The target is a FixH family protein from Methylobacterium, represented here by a sequence that may cover only one of its domains.

Target sequence: MGTGVALASSFSRGSSDPYAFELVEREVKQGYGTTILVRLVDERTGKVVPDAVLFISRIDMSPHGMAAMTAPLELQADTMPGYYRFETDLSMEGAWALTLAAKIPGHPNPIQRRLVLQAVP

The starting design is a 94-residue minibinder: DELEELLKELEKMIKEFIKELKELEGEDEEEEEEIEEDIELAQKMIRTVRRFKKYVKKNKKSKDKKARRRIKQIRKWAKAMIQRVNERRKKFAQ

The predicted pose of the binder on its target:
Amino acid sequence: MGTGVALASSFSRGSSDPYAFELVEREVKQGYGTTILVRLVDERTGKVVPDAVLFISRIDMSPHGMAAMTAPLELQADTMPGYYRFETDLSMEGAWALTLAAKIPGHPNPIQRRLVLQAVP
Amino acid sequence: DELEELLKELEKMIKEFIKELKELEGEDEEEEEEIEEDIELAQKMIRTVRRFKKYVKKNKKSKDKKARRRIKQIRKWAKAMIQRVNERRKKFAQ
């Protein structure tokens, strides 16, 4: 059981969590005050998960090998359950990785997802 | 001021790096792709430096909290880009 087969099965099961963060738009405008909109969906039901609590949000240029290049993320006071709207400053064009972690009531483990978006002119 | 000089020096450094990259030939397909990616990213860096130079000049005396935060981020960005360009230059200077 120390071979790669058993470990690969464990990784696959860990990655088959029914919850997904989704970018509403995968391309956003490069600049100050850019909005990023994300929603959390239970893929089993197709429904938005309305009561998750975000506790990690980070955006950086790791897709270009520049993980230390972060941008501020300010979560807006949005009243639409299951949607998360951030204001950020995407000062450089290119690919940015958004890392989000949330605790979902009734689920024993927090979820964490990495999304890649494009900052365009 | 110090940040304006840093950005000026960074722009010069990136322009020289782009020139060096364009004179290189990769030894295999993978290295040629890396060179092309470095050129594309460096071109984005140049556009960014020019935007930051304008922003810093316009906002260096601003007391606005967002402006002060953005200027701090520009300084952090500039230092990180210098380090990255130096690291990438060393890779190709063999």

The target's site combines strand residues, including Tyr32, Glu87 and Asp89, with loops spanning His64 to Pro72 and Ser91 to Gly94. It offers a nonpolar patch of Met66, Met69 and Met92 alongside several acidic groups, and the binder meets it with helices 2 and 3. All structures and effects on binding described here are computed, and none has been tested experimentally.

## Positions 51 and 70

Arg51→Gln/Arg70→Leu gives much lower predicted affinity than the starting design. Originally, Arg51 in helix 2 pairs with target Glu93 and hydrogen-bonds to the target's Ser91 backbone, while Arg70 in helix 3 pairs with target Asp89 and lies against Tyr32. Neutral replacements cannot form these salt bridges, which may explain why no reliable binding mode emerges.

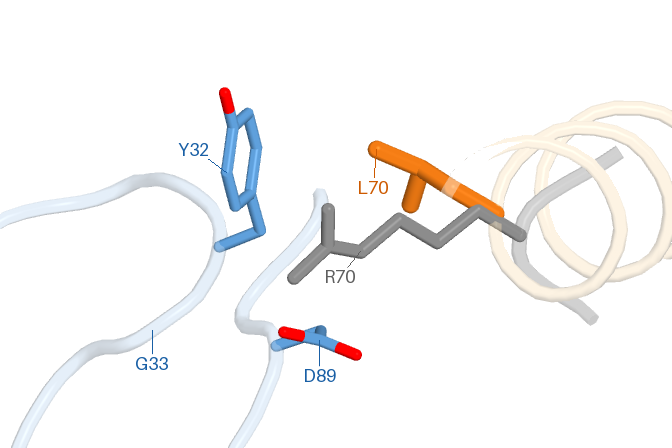
Arg70→Leu near target Tyr32 and Asp89, with the old side chain gray, the new one orange and target residues blue. The close-ups each come from a single predicted structure, whose polar contacts are dashed; the discussion ignores those that don't recur across predictions.

## Positions 47, 70 and 76

With Arg47→Leu/Arg70→Glu/Lys76→Gln, predicted affinity is far lower and the binder's placement is uncertain. Arg47 gives up a salt bridge to target Glu93, and Glu70 would set a negative charge beside target Asp89. Lys76 only grazes the target, so the arginine changes are likelier causes.

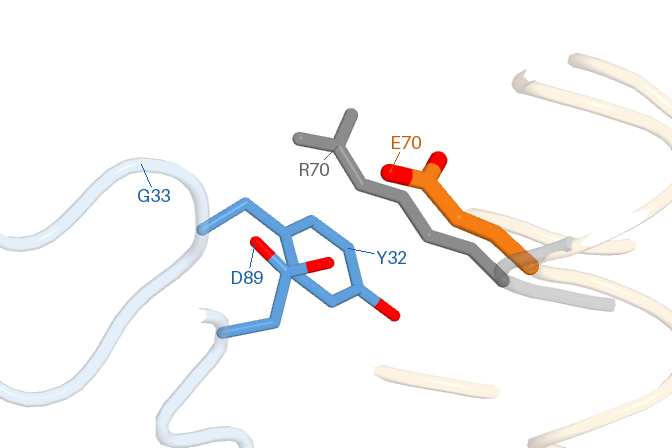
Arg70→Glu, overlaid on the earlier pose, near target Tyr32 and Asp89.

## Positions 41, 51 and 70

Predicted affinity is also much lower for Leu41→Met/Arg51→Leu/Arg70→Val. The binder docks differently: Leu51 touches target Glu93 without pairing charges, and Val70 meets target Met69. Whereas Leu41 in helix 2 rests on the target's His64, Met66 and Met92, Met41 finds no stable partner. The lost salt bridges may have helped orient the helices.

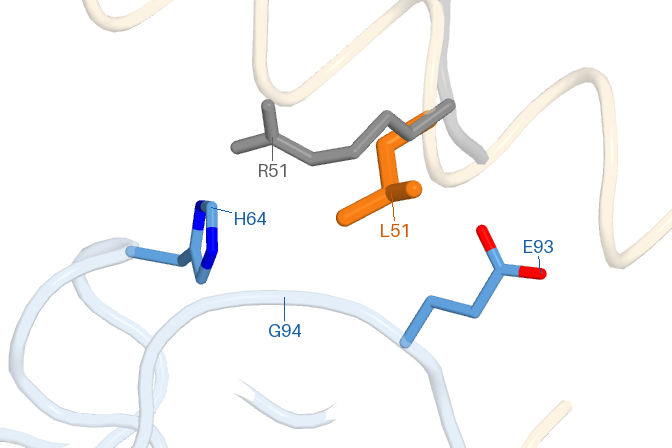
Arg51→Leu, with the old binder overlaid on the new pose, near target His64 and Glu93.

## Positions 41 and 44

Leu41→Met/Lys44→His lowers predicted affinity sharply, leaving no well-defined complex. Lys44 in helix 2 lies against target Glu93, and the shorter, mostly neutral histidine may suit that acidic neighbor less well. Its effect cannot be separated from that of the more flexible Met41.

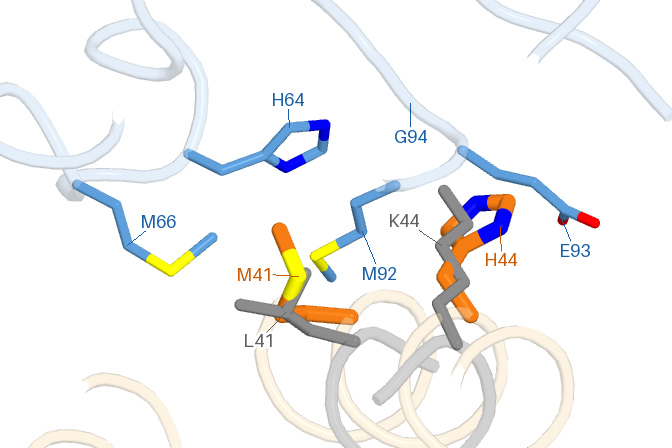
Leu41→Met/Lys44→His near target His64, Met66, Met92 and Glu93.

## Positions 45, 55 and 70

The variant Met45→Gly/Tyr55→Pro/Arg70→Val has far lower predicted affinity and no dependable pose. It removes Met45's light touch on target Met92, Tyr55's packing on target Tyr32 and Arg70's salt bridge. Glycine and proline could also destabilize helix 2.

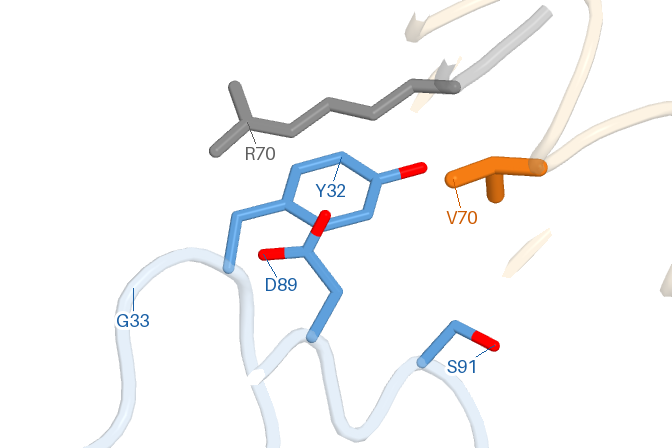
Arg70→Val, overlaid on the earlier pose, near target Tyr32, Asp89 and Ser91.

## Positions 44 and 70

For Lys44→Trp/Arg70→Asn, predicted affinity is much lower, and docking is again unresolved. Both changes remove positive charge facing the target's acids, Glu93 and Asp89 respectively, and the bulky tryptophan may also fit poorly.

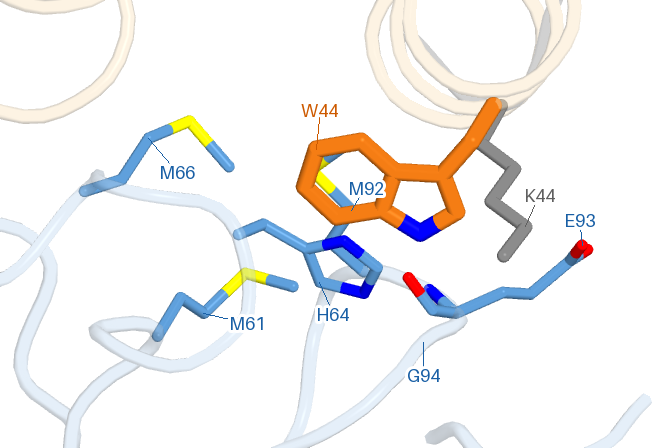
Lys44→Trp, overlaid on the earlier pose, near target His64, Met92 and Glu93.

## Positions 47, 66 and 81

Arg47→His/Lys66→Leu/Met81→Arg leaves predicted affinity far lower, without a credible pose. Arg47 and Lys66 originally form salt bridges with target Glu93 and Glu87, while Met81 in helix 3 packs on target Met66 and Met69. Stripping charge from acidic partners and adding it to a nonpolar patch are both plausibly costly.

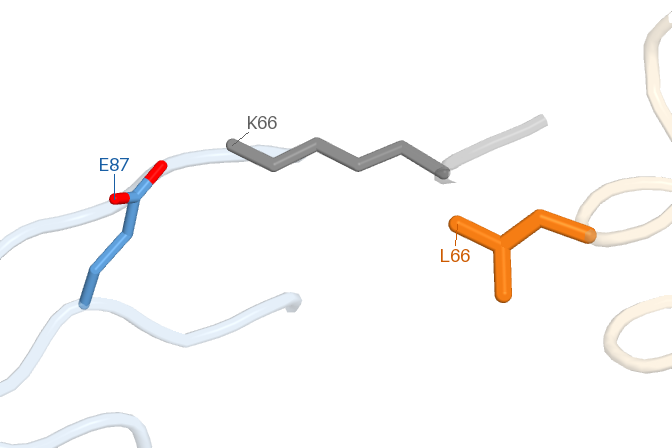
Lys66→Leu, overlaid on the earlier pose, near target Glu87.

## Positions 73 and 74

Gln73→Arg/Ile74→Phe yields higher predicted affinity, and this variant becomes the current lead. In helix 3, Gln73 and Ile74 only brush the target's Thr70 and Tyr32. The longer Arg73 packs against target Pro72, and Phe74 against Tyr32, suggesting that larger side chains fill unused space. Binder Met45 and Thr48 also settle onto target Met92, with Met45 reaching Met66, although Trp77 leaves target Met92 and Met81 leaves target Met66.

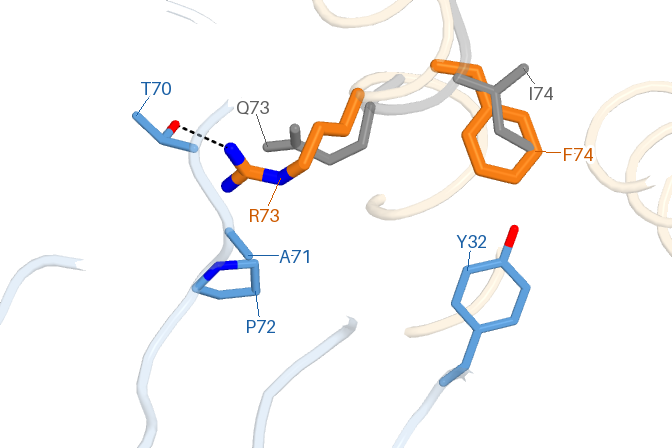
Gln73→Arg/Ile74→Phe near target Tyr32, Thr70 and Pro72.

## Positions 6, 77 and 84

Adding Leu6→Phe/Trp77→Glu/Arg84→Phe gives higher predicted affinity than the current lead, and all three changes are carried forward. In helix 3, Trp77 spreads across target Met69 to Ala71 and Ser91, bonding to the Thr70 backbone. The smaller Glu77 keeps the Met69 contact and hydrogen-bonds to Ser91. Phe84 gives up arginine's bond to the target's His64 backbone but stays on Met66, a suitable partner for an aromatic ring. Position 6, in helix 1, has no lasting target contact with either residue.

Binder Thr48 and Arg73 gain hydrogen bonds to the backbones of target Ser91 and Thr70, while Phe52 and Phe74 lose packing. Closer polar pairing may underlie the gain, but no single change can be credited.

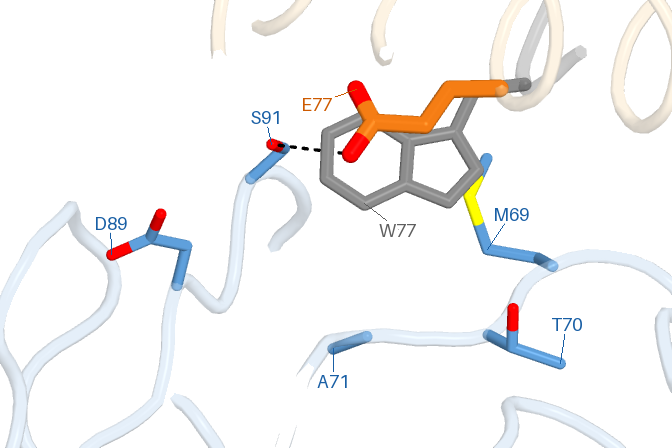
Trp77→Glu near target Met69, Thr70 and Ser91.

## Positions 55, 70 and 77

Predicted affinity is much lower after Tyr55→Ile/Arg70→Tyr/Glu77→Leu. Tyr70 packs broadly and hydrogen-bonds to target Gln30, but cannot form the salt bridge to Asp89. Ile55 scarcely reaches target Tyr32, and Leu77, Thr48 and Arg51 all lack the lead's hydrogen bonds to target Ser91. Added packing apparently does not offset these losses.

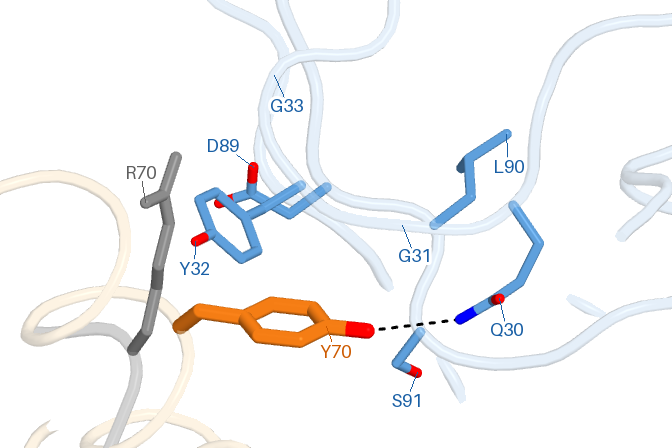
Arg70→Tyr near target Gln30, Tyr32, Asp89 and Ser91.

## Positions 70, 77 and 84

Arg70→Thr/Glu77→Asp/Phe84→Met lowers predicted affinity. Asp77 and Met84 preserve their predecessors' contacts, whereas Thr70 retains target Tyr32 but loses Asp89. Binder Lys66 also parts from target Glu87, and Thr48 from Ser91. The missing salt bridges may outweigh new hydrogen bonds from binder Arg73 and Lys76.

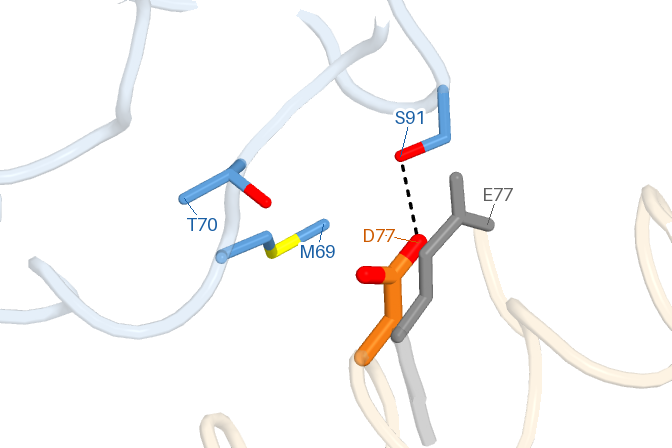
Glu77→Asp near target Met69, Thr70 and Ser91.

## Positions 51, 52 and 81

With Arg51→Tyr/Phe52→Tyr/Met81→Leu, predicted affinity is essentially unchanged, and the current lead stays. Tyr51 trades arginine's bonds to target Gln30, Ser91 and Glu93 for packing on Tyr32. Tyr52 gains contact with target Ser91, and Phe74 returns to Tyr32, while Leu81 slips off target Met69. Aromatic packing may compensate here, so Arg51 appears replaceable in this combination.

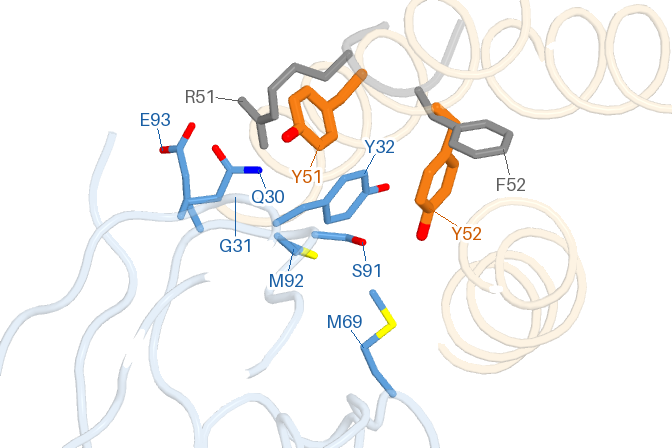
Arg51→Tyr/Phe52→Tyr near target Gln30, Tyr32, Ser91 and Glu93.

## Positions 41 and 47

Leu41→Glu/Arg47→Tyr results in far lower predicted affinity and no reliable placement. Glu41 would push a carboxylate against the target's Met66 and Met92, and Tyr47 forfeits the salt bridge to target Glu93. Either could undermine helix 2's hold.

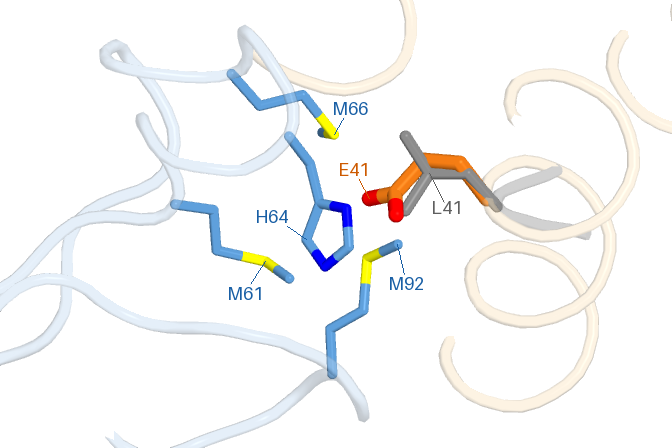
Leu41→Glu, overlaid on the earlier pose, near target His64, Met66 and Met92.

## Positions 73 and 77

Arg73→Gln/Glu77→Leu has lower predicted affinity. Gln73 still bonds to the target's Thr70 backbone, but loses arginine's additional bond to Thr70 and its packing on Ala71 and Pro72. Leu77 cannot hydrogen-bond to target Ser91, and Met81 leaves target Met69. A new salt bridge from binder Arg69 to target Asp89 seems insufficient compensation.

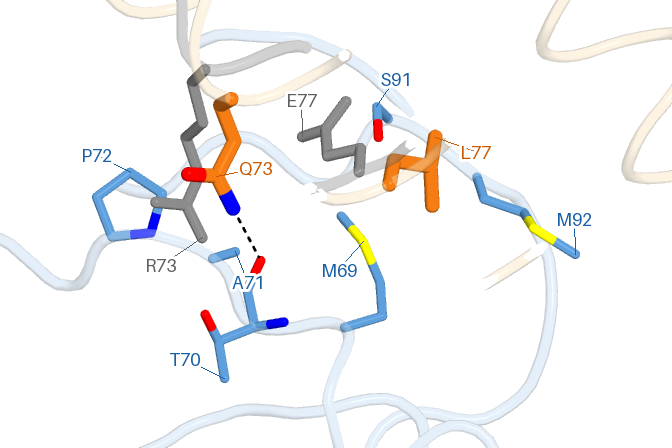
Arg73→Gln/Glu77→Leu near target Met69, Thr70, Pro72 and Ser91.

## Positions 41, 73 and 81

Predicted affinity is lower with Leu41→Met/Arg73→Lys/Met81→Phe. Met41 keeps leucine's partners, and Phe81 adds target Met92 to its Met69 contact, although Thr48 loses Met92. Lys73 retains the backbone bond to target Thr70 and packing on Pro72, but not the other Thr70 bond or the Ala71 contact. Charge alone may therefore not reproduce arginine's fit.

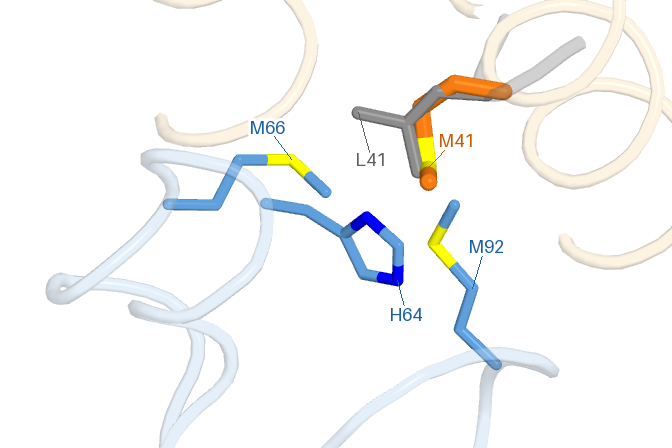
Leu41→Met near target His64, Met66 and Met92.

## Positions 51 and 73

For Arg51→Lys/Arg73→Leu, predicted affinity is lower. Lys51 holds target Gln30 but releases Ser91 and Glu93, while Leu73 keeps only the packing on target Pro72. Both lack arginine's guanidinium group, whose capacity for several hydrogen bonds probably matters here.

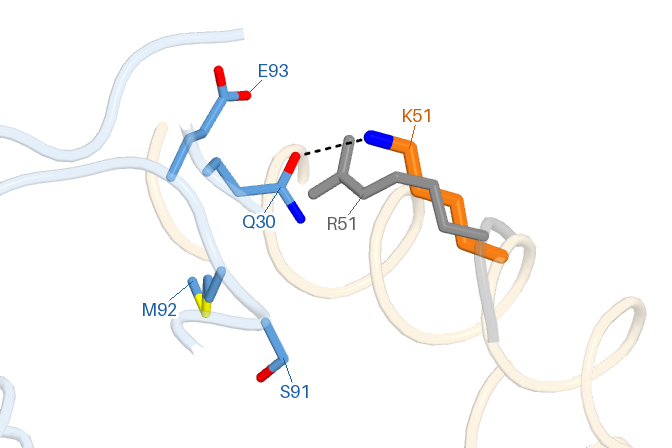
Arg51→Lys near target Gln30, Ser91 and Glu93.

## What the target asks of a binder

The best design overall carries Leu6→Phe/Gln73→Arg/Ile74→Phe/Trp77→Glu/Arg84→Phe. Its predicted affinity is much higher than that of the starting design, and its interface is modeled with confidence.

Final sequence: DELEEFLKELEKMIKEFIKELKELEGEDEEEEEEIEEDIELAQKMIRTVRRFKKYVKKNKKSKDKKARRRIKRFRKEAKAMIQFVNERRKKFAQ

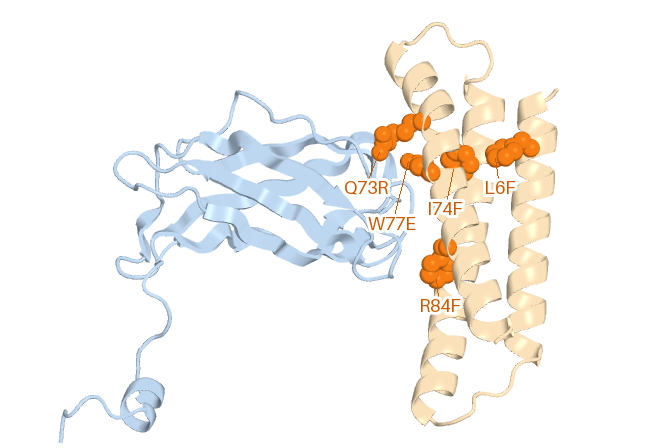
The final complex, with the target pale blue, the binder pale orange and side chains that differ from the start shown as orange spheres.

Because changes were always combined, the preferences at individual positions are inferences. The predictions favor basic residues opposite the target's acids: binder Lys44 and Arg47 at Glu93, Lys66 at Glu87 and Arg70 at Asp89. Every variant replacing Arg70 has lower predicted affinity. They also favor hydrogen bonds to the target's loops, with Arg73 at Thr70, and Thr48, Arg51 and Glu77 at Ser91, though tyrosine is tolerated at position 51 alongside Tyr52 and Leu81. Nonpolar binder residues at 41, 45, 80, 81 and 84 suit the methionine patch, and Tyr55 suits target Tyr32.

The predictions argue against placing charge on that patch, putting an acid opposite target Asp89, shortening Arg73, replacing Glu77 with leucine, or introducing glycine and proline into helix 2.